How can a small protein grip an exposed strand, where backbone groups that need hydrogen bonds lie beside greasy side chains and scattered charges? That is the problem posed by this site on a BIG2 domain-containing protein from Candidatus Atribacteria bacterium HGW-Atribacteria-1.

The target sequence is: MTINDTTGLISWNPTAVGSYEVTVEVFDGSESTTQSFTITVNKALLTSIEVLPSSMTLEIGESKAITSVTAYYDNGTTVNIGLKNCEYESNKSNATVSTDGVITGVSSCTASTPVTITVTYIEDSITQTDTVSVVVTNPSPG

The starting minibinder, of 86 residues, is: DYDINIIPKAPGLPELSYSVKSGKLRMREKPDSEPIEVESFEVDEKTRTLTIYTPDGTFVYKAKEPSIELLEALKELIEELKEKNQ

In silico complex, binder last:
């Protein structure tokens, strides 16, 4: 079976949004019959992201990484997003975050005033964010 | 992300949906049915049978010509799309 020129483009380019008719004609030696299908290509839109862990505690000088960013779509599916495809921002100098999502404690803060690390993912001009709450503590005596 | 939906016009065949980023293949027995994740499917040209394996069970459809040949081509298309998403 082959797909016509338009559907052939669809088979190689999944971003070609549209509705396409495919018709197959089969001859069984005495009669011809047809069957057709509609192929639709639609965008599935990003609805939210979830970052794990949602919180962490670090001693000064300690680093821990974000372990996952999960994207949720309006078609009910999810995708694990590569950490390098996200943007990261710390709202306070008490903790820093690398471009790979590694969080490092720099100076102590109280649990009532944690650092917020914001993770941002953009797809199809849709921006979604989630946060990691970080408490940075002084090392224990020893 | 993108959904590729395959909607047969012939009665008695399921709709198939492939989500490009997630790589998930799902089926609906009827247009109003809840989608079911497809683990795999087979097309047997000799018996003209589409078999769909899901966690909820196995679904078997007997297709008239030319539907089975189209489903073979679509199976190959889905496999090609999965390879390109690697």
């Amino acid at each position: 079976m082959t797909i016509n020129d338009t559907t052939g483009l669809i088979s190689w380019n999944p971003t070609a949004v549209g509705s396409y008719e495919v018709t197959v004609e089969v001859f069984d030696g005495s009669e011809s019959t047809t069957q057709s299908f509609t192929i639709t290509v639609n965008k599935a839109l990003l609805t939210s992201i979830e970052v794990l862990p949602s919180s962490m505690t670090l001693e000064i000088g300690e680093s821990k990484a974000i372990t996952s960013v999960t994207a949720y779509y309006d078609n009910g599916t999810t995708v694990n997003i590569g950490l390098k495809n996200c943007e990261y921002e710390s709202n306070k100098s008490n903790a820093t975050v690398s471009t790979d999502g590694v969080i490092t404690g720099v100076s102590s803060c109280t649990a009532s005033t944690p650092v917020t690390i914001t993770v941002t993912y953009i797809e199809d001009s849709i921006t979604q964010t989630d946060t990691v709450s970080v408490v940075v503590t002084n090392p224990s005596p020893g | 992300d993108y959904d590729i939906n395959i909607i047969p016009k012939a009665p008695g065949l399921p709709e198939l949906s492939y989500s490009v980023k997630s790589g998930k293949l799902r089926m609906r027995e009827k247009p109003d049915s809840e989608p079911i994740e497809v683990e795999s499917f087979e097309v047997d040209e000799k018996t003209r049978t589409l078999t769909i394996y899901t966690p909820d069970g196995t679904f078997v459809y007997k297709a008239k010509e030319p539907s089975i040949e189209l489903l073979e081509a679509l199976k190959e298309l889905i496999e090609e799309l999965k390879e390109k998403n690697q």

All structures and outcomes here are computed, and none is confirmed by experiment.

At the start, the binder's first strand and the following loop pair with the target backbone from Ser36 to Ala44, while a binder helix meets target Val24, Val26 and Phe37. Each trial alters the baseline, the best design so far.

Q: What do D1V and E69Y do together?

A: Predicted affinity falls sharply, and no reliable complex emerges. Binder Asp1 pairs with target Ala44 and rests against Tyr73, whereas binder Glu69 only grazes the target. The strand replacement is therefore the likelier cause, though it is not tested alone.

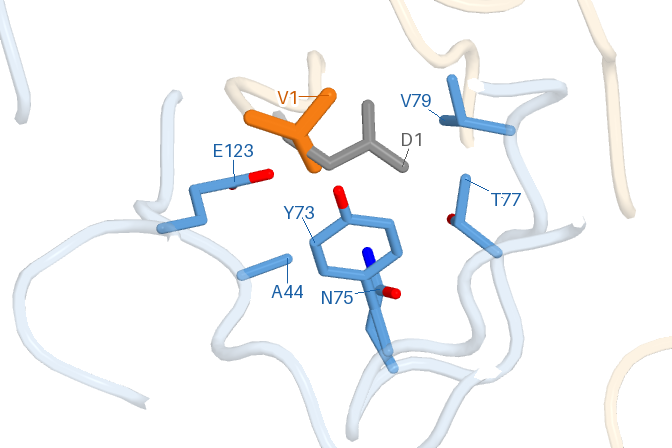
D1V is shown near target Ala44, Tyr73 and Glu123, with the old side chain gray, the new one orange and target residues blue. Dashes in these pictures mark polar contacts in a single prediction; the text counts only contacts that most of the models share.

Q: How does V20W fare in a binder loop?

A: It is predicted to boost binding and enters the baseline. Val20 scarcely reaches target Pro14, but tryptophan lies against both Pro14 and Thr15, probably burying more surface with its broad ring. Helix contacts also shift, bringing binder Leu77 onto target Trp12.

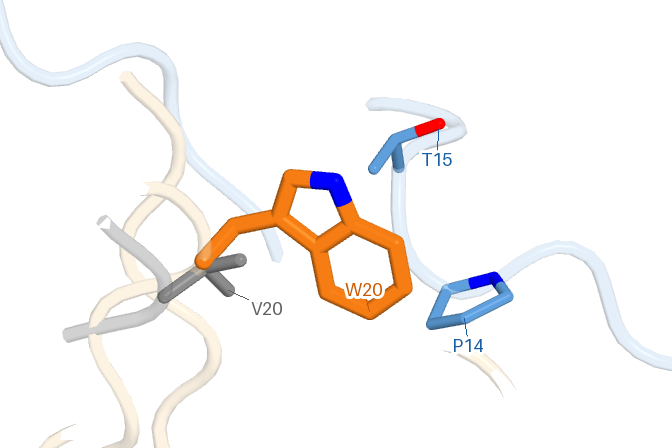
V20W appears beside target Pro14 and Thr15.

Q: What follows from D1N, A73N and L81M?

A: The design is predicted to bind far worse and cannot be placed with confidence. In the baseline, these positions contact target Ala44, Phe37 and the Trp12 and Pro14 pair, respectively, so any of the three could be responsible.

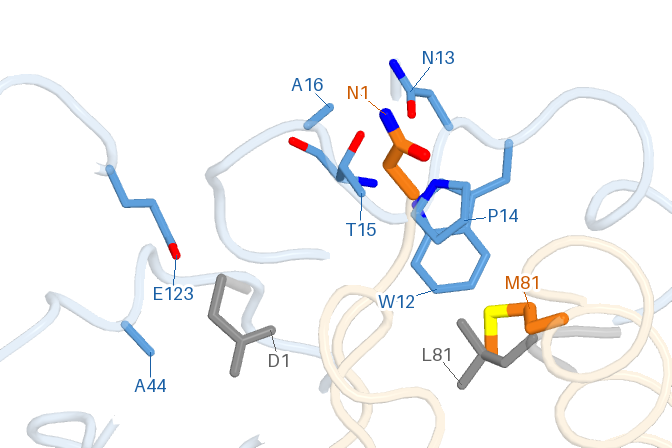
D1N and L81M are overlaid on the earlier pose, near target Trp12, Pro14, Ala44 and Glu123.

Q: What about K9D, L74I and K84E?

A: Predicted affinity rises, and all three are kept. Binder residue 9 gains a hydrogen bond to target Ser36, but trades its salt bridge with Glu21 for a close like charge. Ile74 keeps the contact with target Phe37, while Glu84 gives up packing against target Pro14. These mixed changes do not clearly explain the gain.

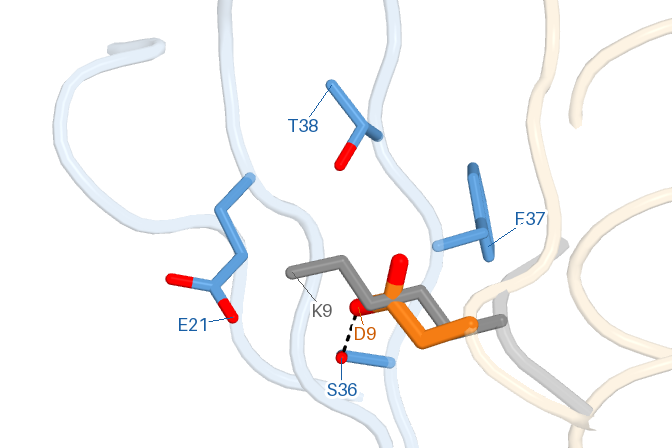
K9D is drawn with target Glu21, Ser36, Phe37 and Thr38.

Q: How do D9E, I74V and E76Q compare?

A: They are predicted to diminish binding. The longer Glu9 reaches target Phe37 and Thr38, Val74 still meets Phe37, and binder residue 76 has no lasting contact either way. The smaller valine may fill its space less well, but this trial cannot establish that.

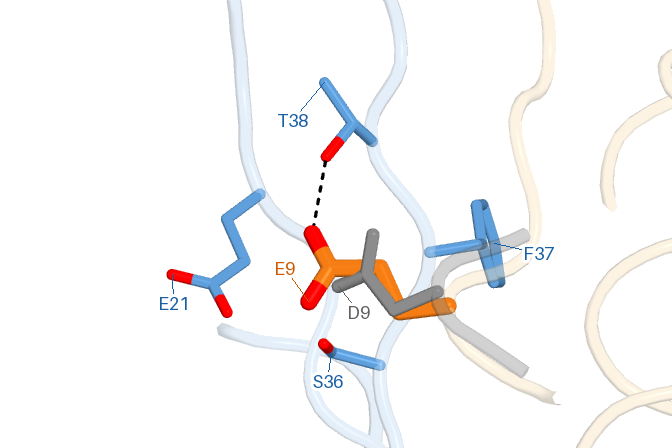
D9E is shown with target Glu21, Ser36, Phe37 and Thr38.

Q: What happens with D1H, E69D and I74P?

A: The set is predicted to be strongly deleterious, leaving no dependable binding pose. Proline lacks a backbone amide hydrogen and may distort the helix where Ile74 meets target Phe37. Replacing binder Asp1 could also contribute.

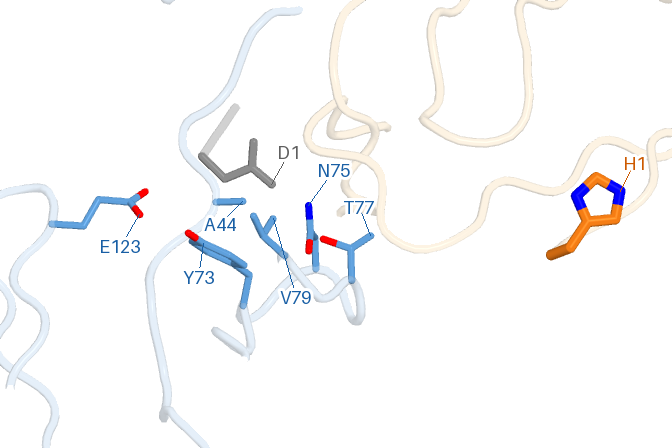
D1H is overlaid on the earlier pose, near target Ala44, Tyr73 and Glu123.

Q: What is the effect of E76D?

A: It is predicted to be neutral, and the baseline stands. Neither acid at this helix position contacts the target steadily, which probably explains why length matters little.

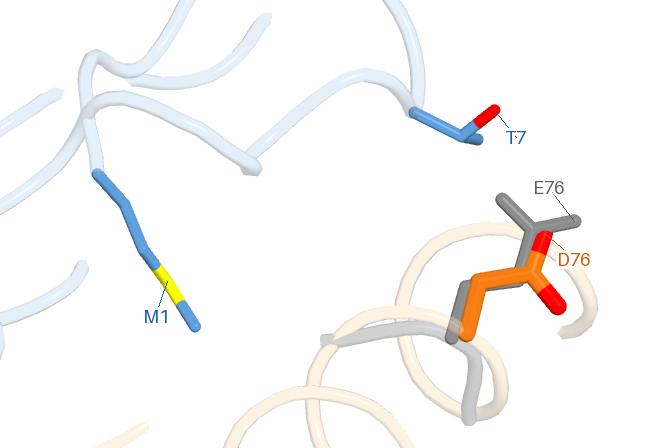
E76D is drawn with target Met1 and Thr7.

Q: And S22D?

A: Predicted affinity falls steeply, with no trustworthy pose. Binder Ser22 sits in a loop, just brushing target Thr77, Thr78 and Val79. A larger, charged group may be hard to accommodate beside these uncharged residues.

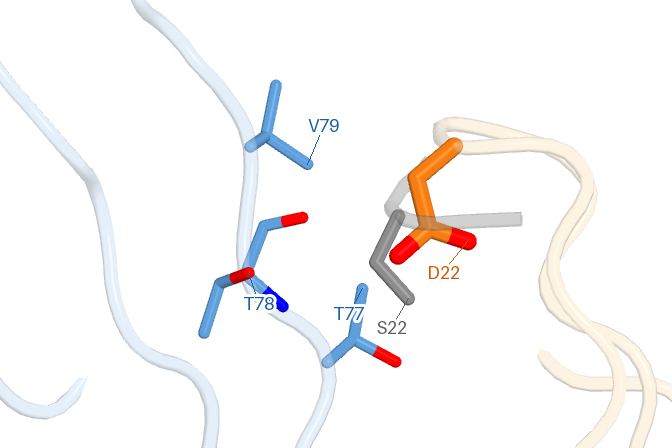
S22D appears beside target Thr77, Thr78 and Val79.

Q: What comes of D9N, E69D and L77F?

A: Predicted affinity holds about level, so none is kept. Asn9 removes the like charge near target Glu21 and adds a hydrogen bond to Thr38. Asp69 stays on target Val26, and Phe77 touches target Trp12 as well as Phe37 and Ile39. The added contacts bring no clear net benefit.

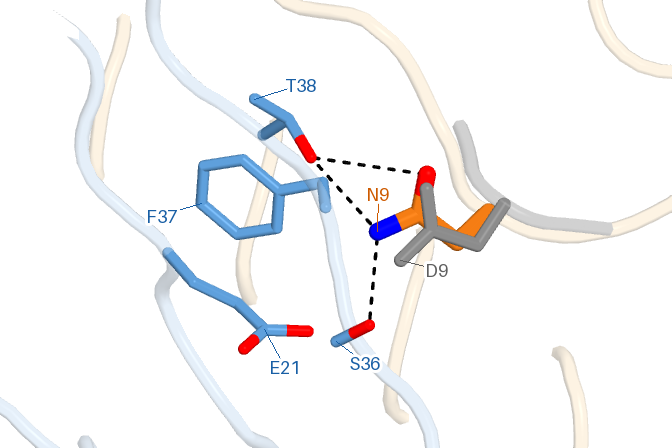
D9N is shown among target Glu21, Ser36, Phe37 and Thr38.

Q: How does the design respond to I6V and K21L?

A: It is predicted to bind worse. Val6 still meets target Phe37, with one carbon fewer. Binder Lys21 lies against target Glu123, which leucine hardly reaches. Losing a positive charge beside that acid is a plausible cost, although the two replacements are not separated.

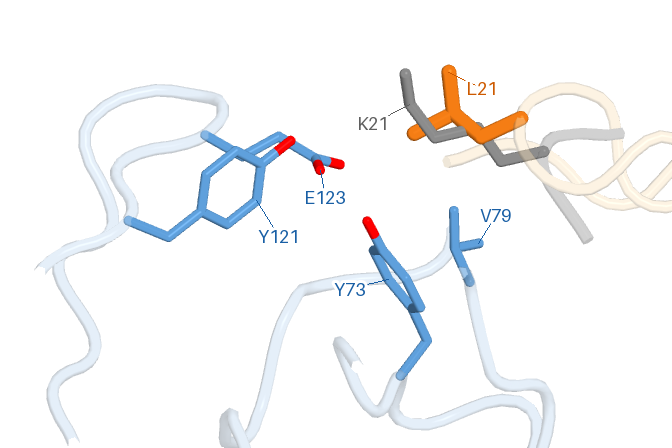
K21L is drawn with target Tyr73, Val79, Tyr121 and Glu123.

Q: What do D3N and P66E bring?

A: The pair is predicted to be beneficial and joins the baseline. Asn3 keeps the backbone pairing with target Asn42 and the hydrogen bond to Asn75. Glu66 touches target Val26 and Gln35 less than proline does. Elsewhere, binder Asn5 gains a hydrogen bond to target Asn42 and binder Arg26 settles against Asn75, so the benefit may be indirect.

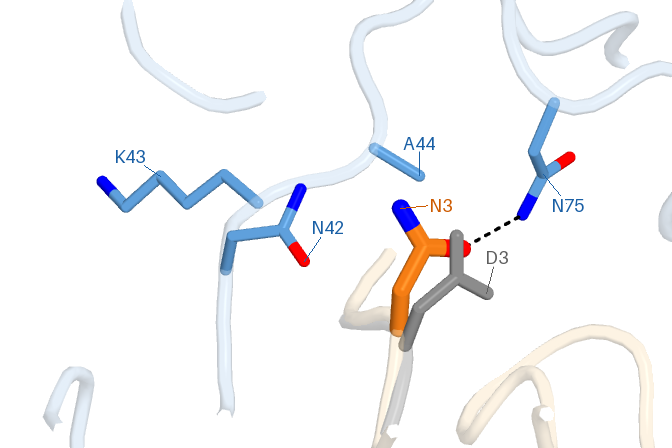
D3N appears with target Asn42, Lys43, Ala44 and Asn75.

Q: Where do N5Y, I7T and A73M lead?

A: Predicted affinity falls. Backbone pairing survives at binder positions 5 and 7, and Met73 reaches target Val24. However, Tyr5 leans on target Thr40 without asparagine's side-chain hydrogen bonds to Thr40 and Asn42, a loss that may outweigh the new packing.

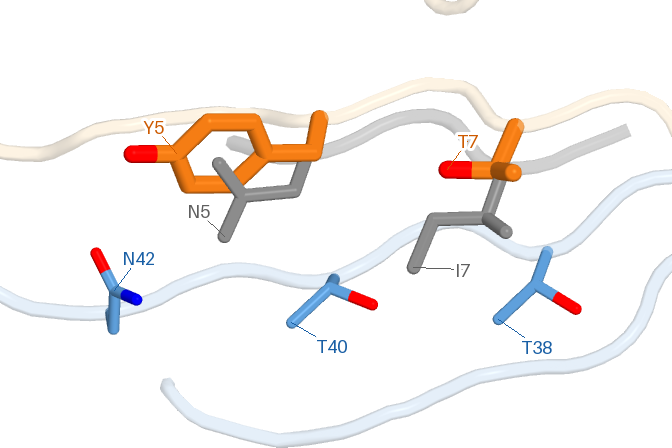
N5Y and I7T are shown along target Thr38, Thr40 and Asn42.

Q: What does L70A do in the helix?

A: It is predicted to diminish binding greatly. Leucine spans target Gln35, Ser36 and Phe37, while alanine reaches only Gln35. Binder Leu77 also loses target Phe37, and binder Leu81 loses Pro14, suggesting that the side chain at 70 helps seat the whole helix.

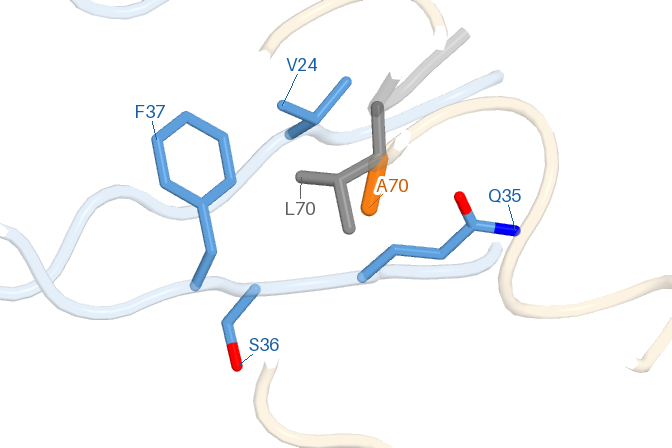
L70A is drawn with target Val24, Gln35, Ser36 and Phe37.

Q: How does S22E turn out?

A: The design is predicted to bind much worse. In this baseline, binder Ser22 forms hydrogen bonds to target Thr77 and the backbone of Thr78. Glutamate still touches Thr77 but makes neither bond. Together with S22D, this suggests a need for a small, uncharged residue, perhaps one that can donate a hydrogen bond.

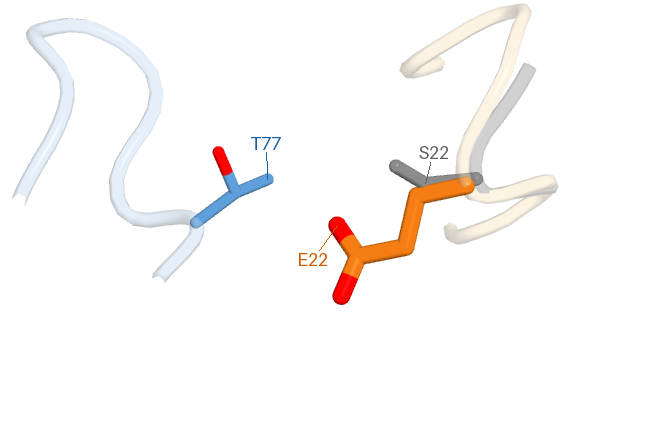
S22E is shown by target Thr77, with the old binder overlaid on the new pose.

Q: What results from Y2R and I4L?

A: Predicted affinity falls heavily, and the complex becomes uncertain. Binder Tyr2 covers target Thr15, Val17, Val41 and Lys43, while binder Ile4 meets Pro14 and Val41. Arginine replaces a ring with a flexible, charged chain, and leucine suits strands less than isoleucine does. Either could upset this packing.

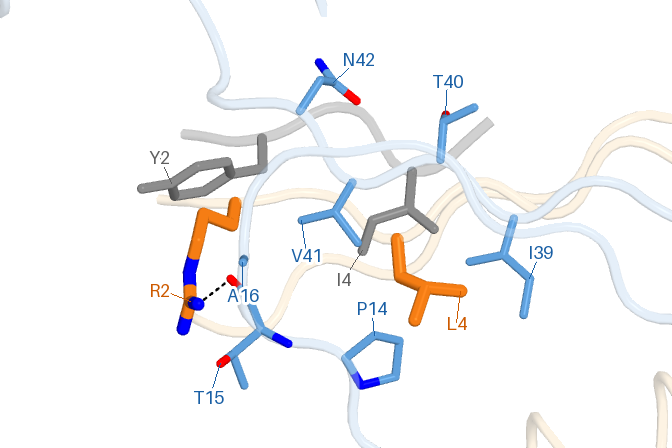
Y2R and I4L appear near target Pro14, Thr15 and Val41.

Q: What about E66Y with L70E?

A: The combination is predicted to be neutral and is not kept. Tyr66 stays at the fringe, while Glu70 retains target Phe37, though not Gln35 or Ser36. Compared with alanine, glutamate may be long enough to preserve the important packing, although compensation by Tyr66 cannot be excluded.

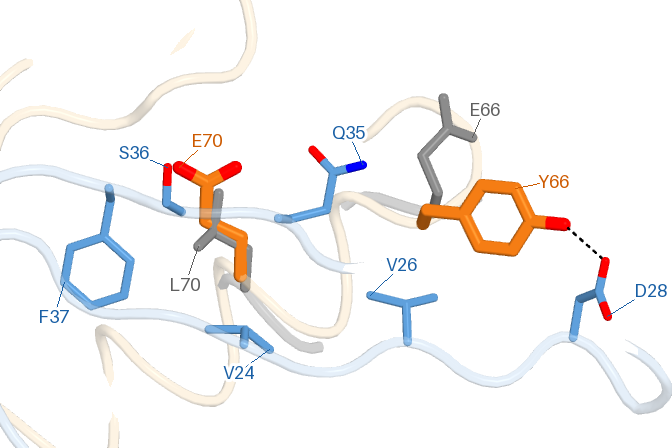
L70E and E66Y are drawn with target Val26, Gln35, Ser36 and Phe37.

Q: How do E66A and E84K fare?

A: Predicted affinity is essentially unchanged, and the baseline stays. Ala66 only skims target Gln35, and Lys84 regains contact with target Pro14. Neither binder glutamate seems essential, even though each arrives in a favorable set.

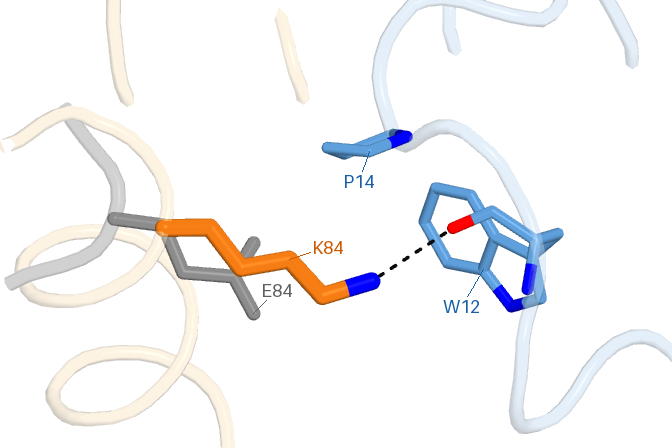
E84K is shown beside target Trp12 and Pro14.

The best design overall carries D3N, K9D, V20W, P66E, L74I and K84E, and is predicted to bind far better than the start. Of these replacements, only V20W is tested alone.

Its sequence is: DYNINIIPDAPGLPELSYSWKSGKLRMREKPDSEPIEVESFEVDEKTRTLTIYTPDGTFVYKAKEESIELLEAIKELIEELKEENQ

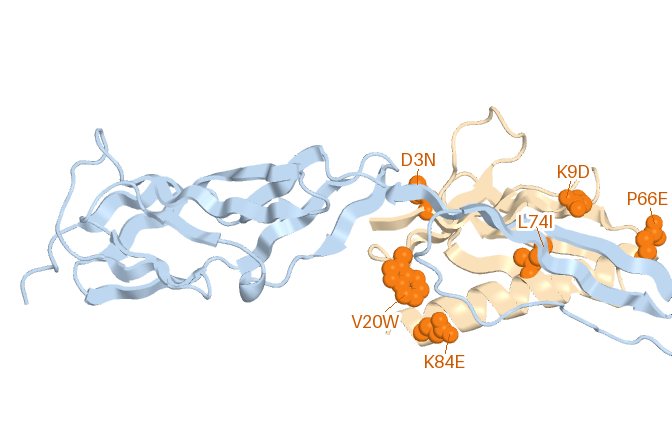
The final complex is shown with the target pale blue, the binder pale orange and the changed side chains as orange spheres.

For this target, the predictions favor a binder strand paired with the backbone from Ser36 to Ala44. That strand keeps Asp1, packs through Tyr2 and Ile4, and offers hydrogen-bonding side chains at 3 and 5, though this evidence comes from combined replacements. In the binder loop, they favor a broad aromatic ring at 20 over target Pro14, probably a positive charge at 21 beside Glu123, and serine at 22 against Thr77. On the helix, they favor substantial, mostly nonpolar side chains at 70, 74, 77 and 81 to cover target Phe37, Ile39, Trp12 and Pro14, while binder positions 66, 76 and 84 appear tolerant. They argue against acids at 22 and alanine at 70 and, less certainly, against replacing binder Asp1, disturbing Tyr2 and Ile4, or putting proline in the middle of the helix.